# Design review: a minibinder for sex-regulated protein janus-B

The target is sex-regulated protein janus-B from the repleta group.

Target sequence: MKYPQVILPLRNTLNRYCLRNYATTKRTVQNLKNYPQVKLGDGKLLYLLISIYMHGETLFSRTVVQGGRAKKHPYLYAEIREELEELGLCSKVLGGGMMNINAKSQEMTIDGKCNTFGRADHHLTKEILLGTPEYKNFKITVGK

Starting binder sequence: NEEEEDELIEDLIMIIIFFKSKKFKKKLKSFSKKMNQEILKGIDYLLSFMPDYSSFPNKKKFKRLKKGIKEIKKELKKRLKQ

A model of the two together, with the target as the first chain:
């Protein structure tokens, strides 16, 4: 299959007439596409459900699950937002909660809420996790 | 293969972003017929490789994007006939 050879004239045309924006936009598209959908650890964590997207363009948004041991959800988000901004990405928090993850037994619970960002859709979070190689075999219980 | 799928998805995103841009649409009007024909040829090649990929972030958004690209194609064909 020769897809790169076939599309090259279109890429070259776009690059030629959008040169400065093309390279930056392409890198940001790659950063959005390649950003990890799930970033979690083990044990008791705060988590956020976050929509990430390119500035001004939400059609390609991705929903990601980010956990951490920060003291409060806004502190966790500040760390995540800084990383995303360095990648040229915008974000919107869809909600938060708590996780208790036992990697040894492949079990986790998802519950709770963030006072600042509200309760995440924990069933959506469960669906996202079950779609990843890391968590597809986990027993995931959604609580309150 | 997976590399070709990745490149296809990136090309789809890049095309949609630039063709939705007001600045690019204005610049597109200044392109020669030869340039517009090359763009149309590239869009046709891209559409011929667009299966219904499950790796795209959202299948419904993917179908809307494909429809949007087809509308761009229709506009280019209209310009080439004028």

Every structure and change in binding described here is a prediction, not a measurement.

## The binder's first helix and the target's N-terminal helices

The first candidate carries E4I, and the predicted verdict is neutral for binding. Binder E4 only grazes target K2, Y3 and P4, whereas isoleucine rests against target M1. Binder I9 and I16 also gain contacts with target K33 and L59, respectively, to no net benefit. The starting design remains the running best.

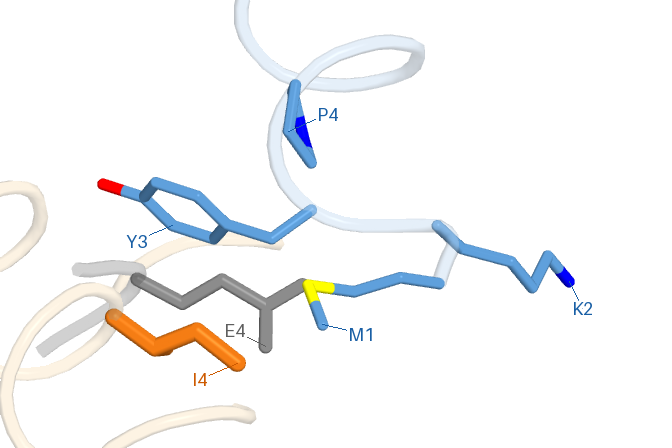
E4I beside target M1, K2, Y3 and P4, with the old side chain gray, the new one orange and target residues blue. Here and below, any dashes link polar atoms that lie close in one sampled model; the text goes by what most predictions agree on, which may be fewer bonds.

With E7I, predicted affinity goes down. Binder E7 lies against target Y3 and forms a salt bridge with target R11. Isoleucine cannot pair with that charge, which may be why the candidate has no reliable modelled placement. It is dropped.

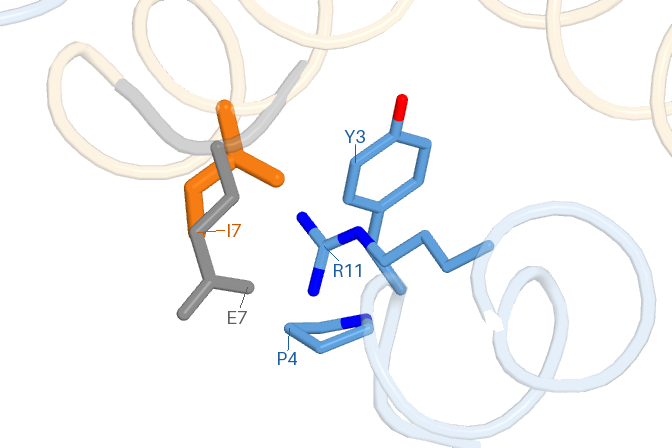
E7I with target Y3, P4 and R11.

After F18N, the computed affinity is lower. The ring of binder F18 nestles against target C18, Y22 and T25. A small, polar asparagine probably covers that surface poorly, and no dependable complex emerges. F18 stays.

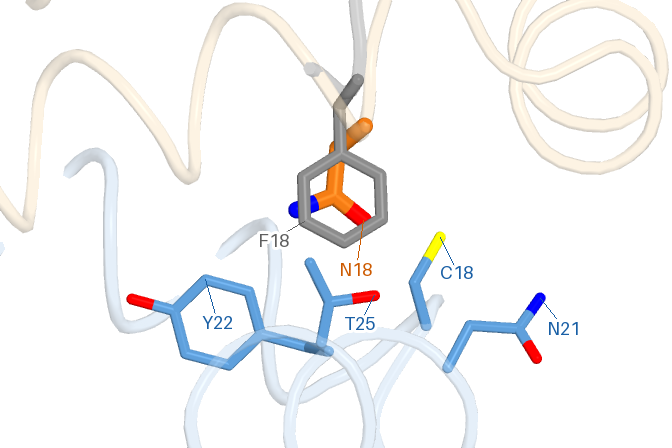
F18N with target C18, N21, Y22 and T25.

E10S+G42N is predicted to make the binder stick less tightly. Binder E10 hydrogen-bonds to target Q30 and pairs with target K33, while binder G42 just brushes target I7 and L10. Serine gives up charge and reach, and asparagine adds bulk where there may be little room. The binding mode becomes uncertain, either mutation could be responsible, and neither is kept.

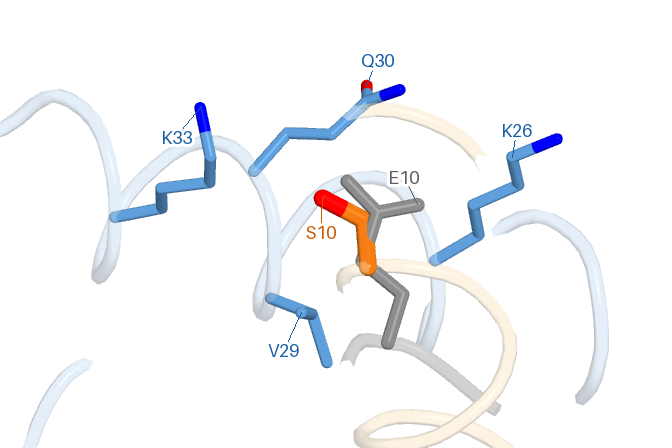
E10S with target K26, V29, Q30 and K33.

E7N leaves a weaker predicted binder, again without a trustworthy placement. Asparagine is polar, but shorter than glutamate and uncharged. Together with E7I, this suggests that binder position 7 needs an acid able to reach target R11, so E7 stays.

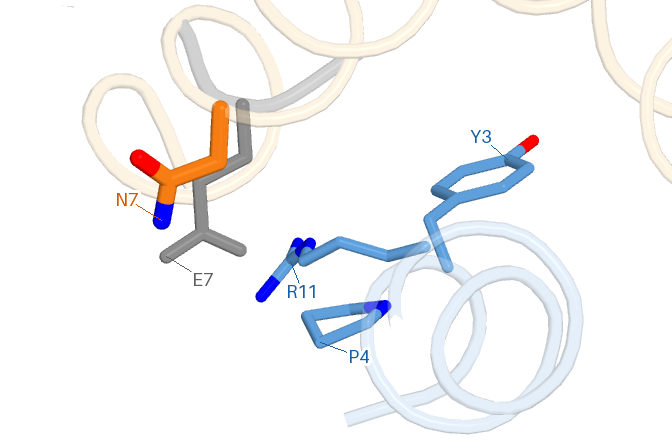
E7N with target Y3, P4 and R11.

## The polar contacts and the flanking helices

For D11I+Y45E+L65D, the computed verdict is destabilizing for binding. Binder D11 hydrogen-bonds to target Y3 and pairs with R11. Binder Y45 covers target V6, and binder L65 covers target L59 and F60. The candidate removes a paired charge and puts acids where nonpolar contacts were. Any of these could explain its ill-defined complex, and it is set aside.

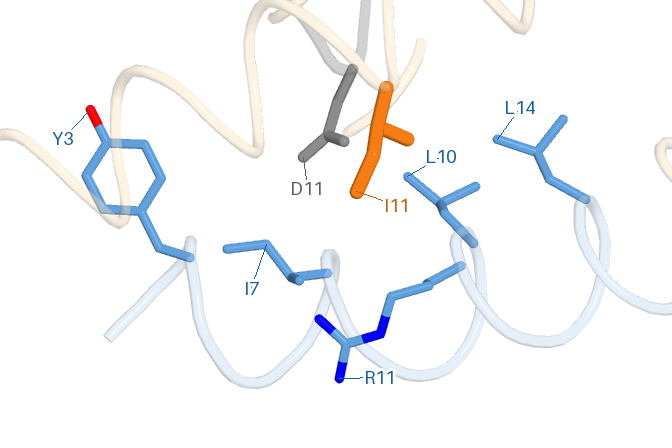
D11I with target Y3, I7, L10, R11 and L14.

E4K+D11N+M35Y sends predicted affinity down, with no reliable arrangement to inspect. Asparagine keeps the shape of binder D11 but loses the charge that attracts target R11. Tyrosine replaces the flexible binder M35 against target T13 and Y17, and lysine reverses the charge at binder position 4. Their effects cannot be separated, and none is retained.

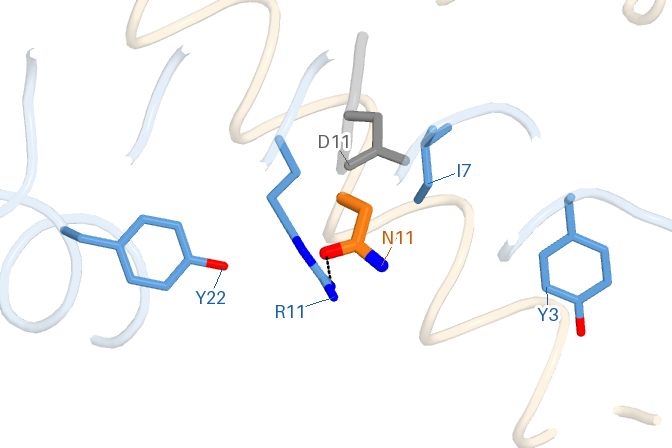
D11N with target Y3, I7, R11 and Y22.

After E4L, the modelled affinity is about the same. Leucine lies against target Y3, which glutamate only skims. As with isoleucine, an aliphatic contact at this edge seems to add little, and the starting design stands.

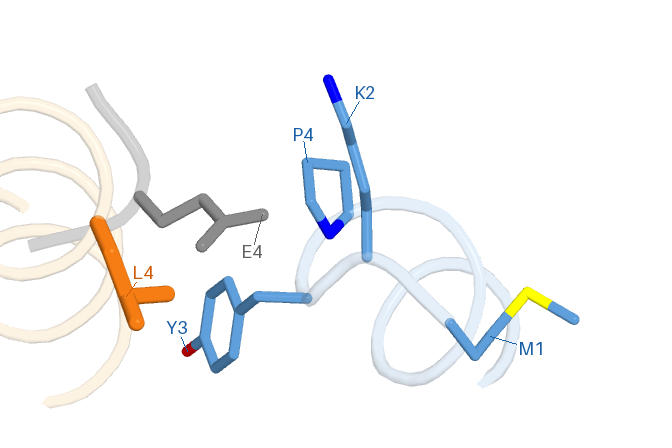
E4L with target M1, K2, Y3 and P4.

F19N+L65Y is expected to loosen the binder's hold. Binder F19 has only a glancing contact with target L14, though its ring may also support the binder's own fold. Tyrosine brings bulk and a hydroxyl to where binder L65 meets target L59 and F60. The model finds no convincing complex, the cause is unresolved, and both mutations are discarded.

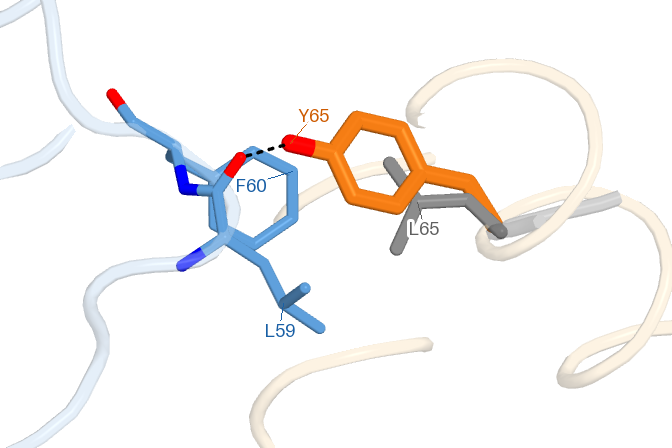
L65Y with target L59 and F60.

E10Q+F49Y+L65F leaves the binder weaker in prediction, although each mutation looks conservative. Glutamine can still hydrogen-bond but cannot form binder E10's salt bridge with target K33. Tyrosine adds a hydroxyl to binder F49, which sits against target M1, Y3 and V6, and phenylalanine enlarges binder L65 beside target L59 and F60. With the placement in doubt, none can be singled out, and the running best is unchanged.

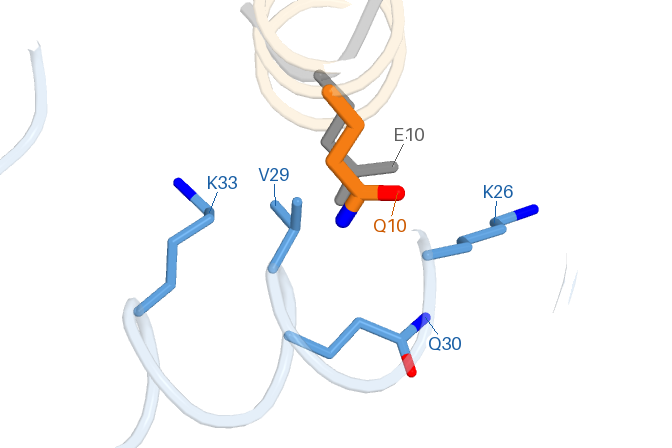
E10Q with target K26, V29, Q30 and K33.

## The target's L59 and F60 loop and the middle of the interface

The predicted verdict on K61Q is stabilizing for binding. Binder K61 makes only faint contact with target T58, L59 and S61. Glutamine hydrogen-bonds to the backbone of target L59 and S61 and rests on F60. Binder F56 also gains target L32, K33 and R62, although binder M14 loses target V29 and binder I17 loses target F60. An uncharged side chain plausibly settles more easily against this loop. The candidate becomes the running best.

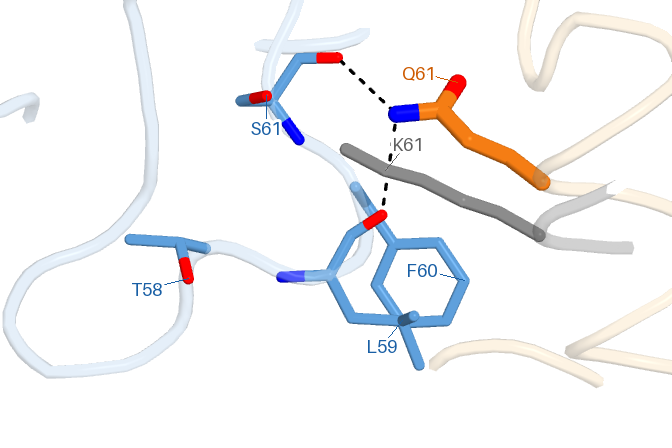
K61Q with target T58, L59, F60 and S61.

With I16F+K41F, computed affinity rises sharply. Binder I16 touches target F60, whereas the larger phenylalanine spans both L59 and F60. Binder K41 has no lasting target contact, and its replacement just reaches target V6. Binder P57 and Q61 also gain contacts with target F60 and L59, respectively. Fuller coverage of the hydrophobic loop is an attractive explanation, but neither mutation is tested alone. Both are carried forward.

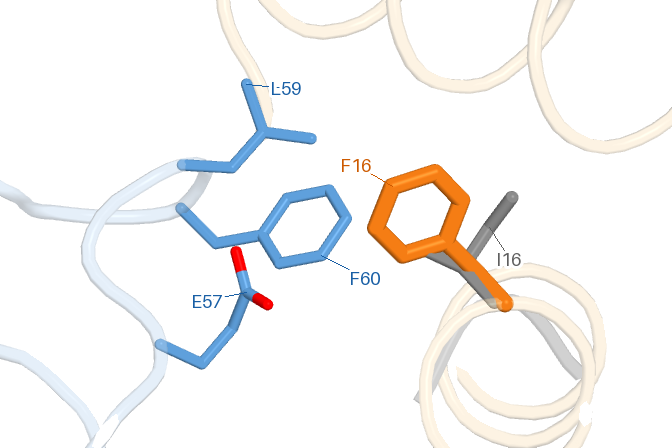
I16F with target E57, L59 and F60.

After M14V+L65K, the predicted affinity is much lower. Valine keeps binder M14's contacts with target Y22, T25 and K26. Lysine trades binder L65's contact with target F60 for one with L59, plus hydrogen bonds to target S61 and the T58 backbone. The binder shifts on the target, gaining some contacts while its E4 and E7 lose their hold on target Y3. This candidate alone cannot assign the blame, and it is rejected.

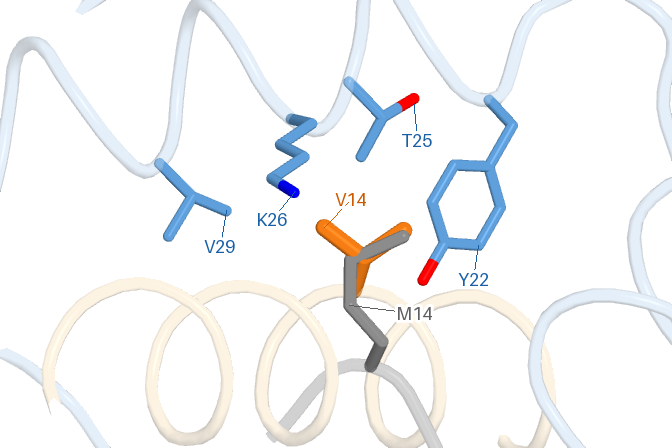
M14V with target Y22, T25, K26 and V29.

L65K by itself is predicted to make the binder stick far less tightly, and no dependable complex is found. It is therefore enough to produce a large loss without M14V. A positive charge probably suits the surroundings of target L59 and F60 poorly, though disruption of the binder's own core is also possible. L65 stays.

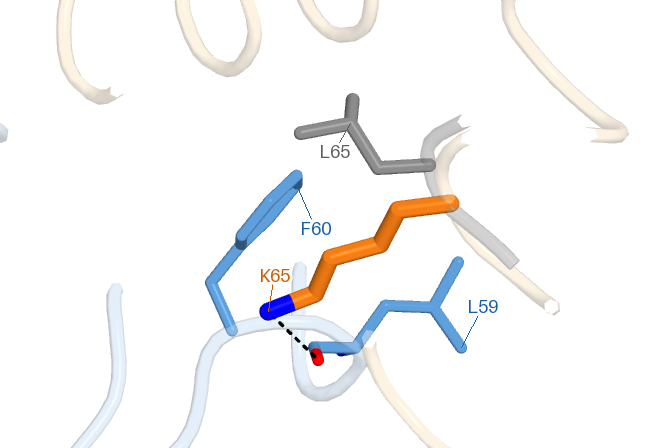
L65K with target L59 and F60.

N58L leaves a much weaker predicted binder. Binder N58, in a loop, has no consistent target contact, and leucine reaches target R62. Meanwhile binder F56 loses target L32 and K33, and binder F18 exchanges target N21 for L14. The asparagine may help shape the loop that presents F56, but the contacts do not clearly account for so large a drop. N58 is retained.

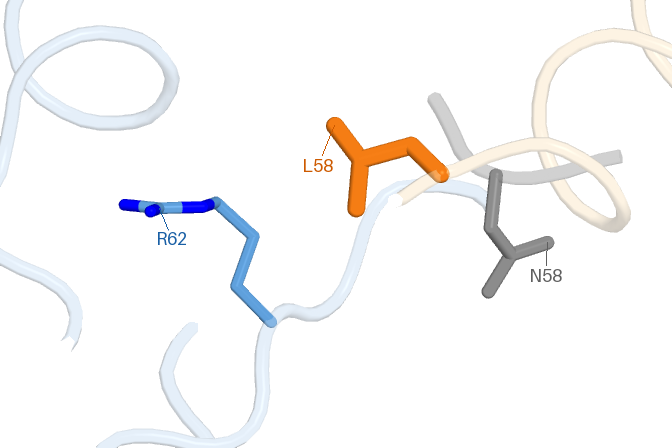
N58L with target R62.

For M14V alone, the computed verdict is stabilizing for binding. Valine touches the same target residues as methionine, Y22, T25 and K26, so the differences lie nearby. Binder E7 gains a salt bridge with target K26, binder E10 meets target V29, and binder D11 meets target I7, while contacts with target Y3, P9 and N21 thin out. The shorter side chain may let the helix seat more closely. M14V joins the running best, and this result points to L65K as the liability in the earlier pair.

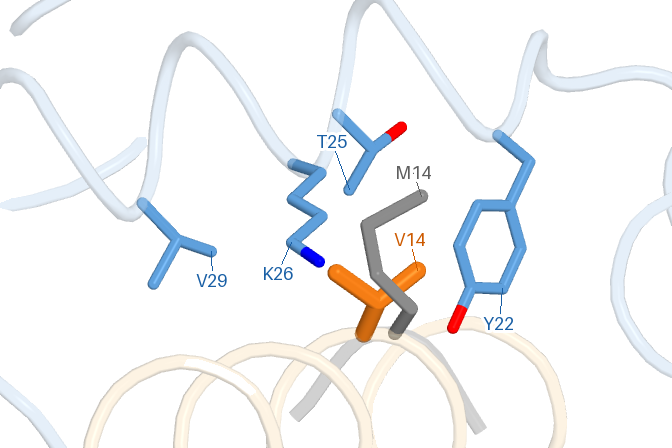
M14V with target Y22, T25, K26 and V29.

## The edges of the interface

With K27E, predicted affinity is essentially flat. Binder K27 leans on target Y17, and glutamate hardly reaches it. Neither that contact nor the sign of the charge seems to matter much here, and the running best keeps K27.

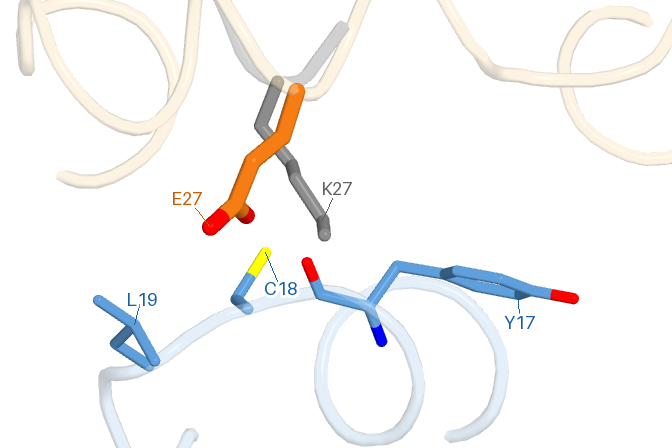
K27E with target Y17, C18 and L19.

After E4Y+F24D+Q61V, the modelled affinity is higher. Tyrosine lies against target Y3 and P4, where binder E4 no longer has a steady contact. Aspartate gives up binder F24's contact with target L14. Valine loses binder Q61's backbone hydrogen bonds but stays against target L59 and F60, so those bonds appear dispensable in this combination. Elsewhere, binder E10 gains packing against target K33, binder K27 replaces K23 against target L19, and binder L65 eases away from target F60. No single mutation can take the credit, and all three enter the running best.

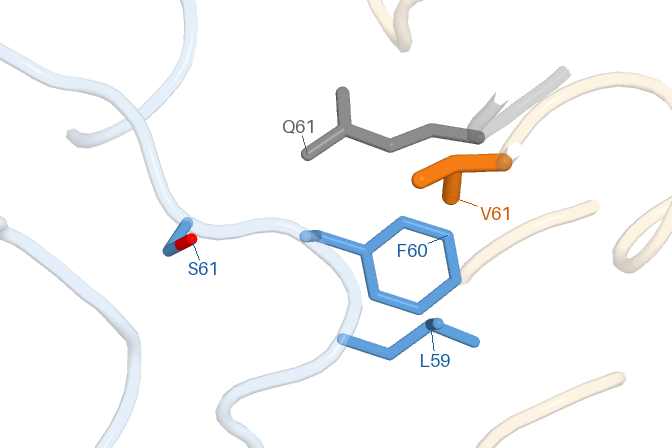
Q61V with target L59, F60 and S61.

On this background, L65K is expected to weaken the binder's grip greatly. Binder L65 now only brushes target F60, while lysine touches target L59 and hydrogen-bonds to the side chain and backbone of S61. The binder shifts, and its E7 and L8 lose their backbone hydrogen bonds with target Y3. The new local bonds apparently cannot offset what lysine disturbs elsewhere, and the mutation is dropped.

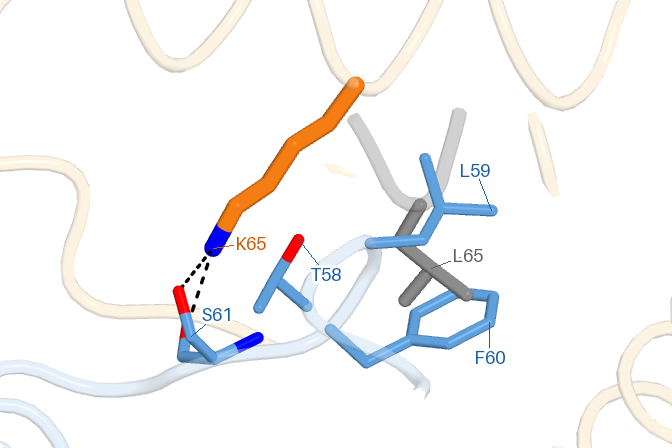
L65K with target T58, L59, F60 and S61, the old binder laid onto the new pose.

## What the predictions favor

The best design overall carries E4Y+M14V+I16F+F24D+K41F+K61V. It is predicted to bind far better than the starting design, with a confidently modelled interface.

Final binder sequence: NEEYEDELIEDLIVIFIFFKSKKDKKKLKSFSKKMNQEILFGIDYLLSFMPDYSSFPNKKVFKRLKKGIKEIKKELKKRLKQ

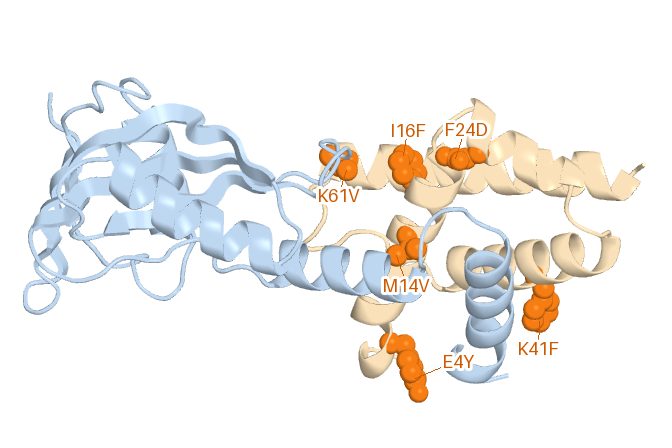
The whole final complex, with the target pale blue, the binder pale orange and side chains that differ from the start as orange spheres.

The predictions favor a first helix that combines acids with hydrophobic side chains. Binder E7 and D11 pair with target R11 and K26, and binder D6 and E10 pair with target K33. The evidence is firmest for E7, since E10 and D11 are only replaced in combinations and D6 is never changed. Against target Y22 and T25, the models favor a compact valine at binder position 14 and the aromatic ring of binder F18.

At the target's L59 and F60 loop, they favor uncharged, largely hydrophobic coverage from binder F16, F56 and V61, with N58 and L65 left in place. Binder Y4, F41 and Y45 cover the target's N-terminal end, though their individual contributions are unknown. Binder positions 4 and 27 tolerate some change.

The mutations to avoid, by these predictions, are those that remove the charge of binder E7, make F18 small and polar, put leucine at 58 or put lysine at 65. A new local contact is worth keeping only if the rest of the modelled interface holds.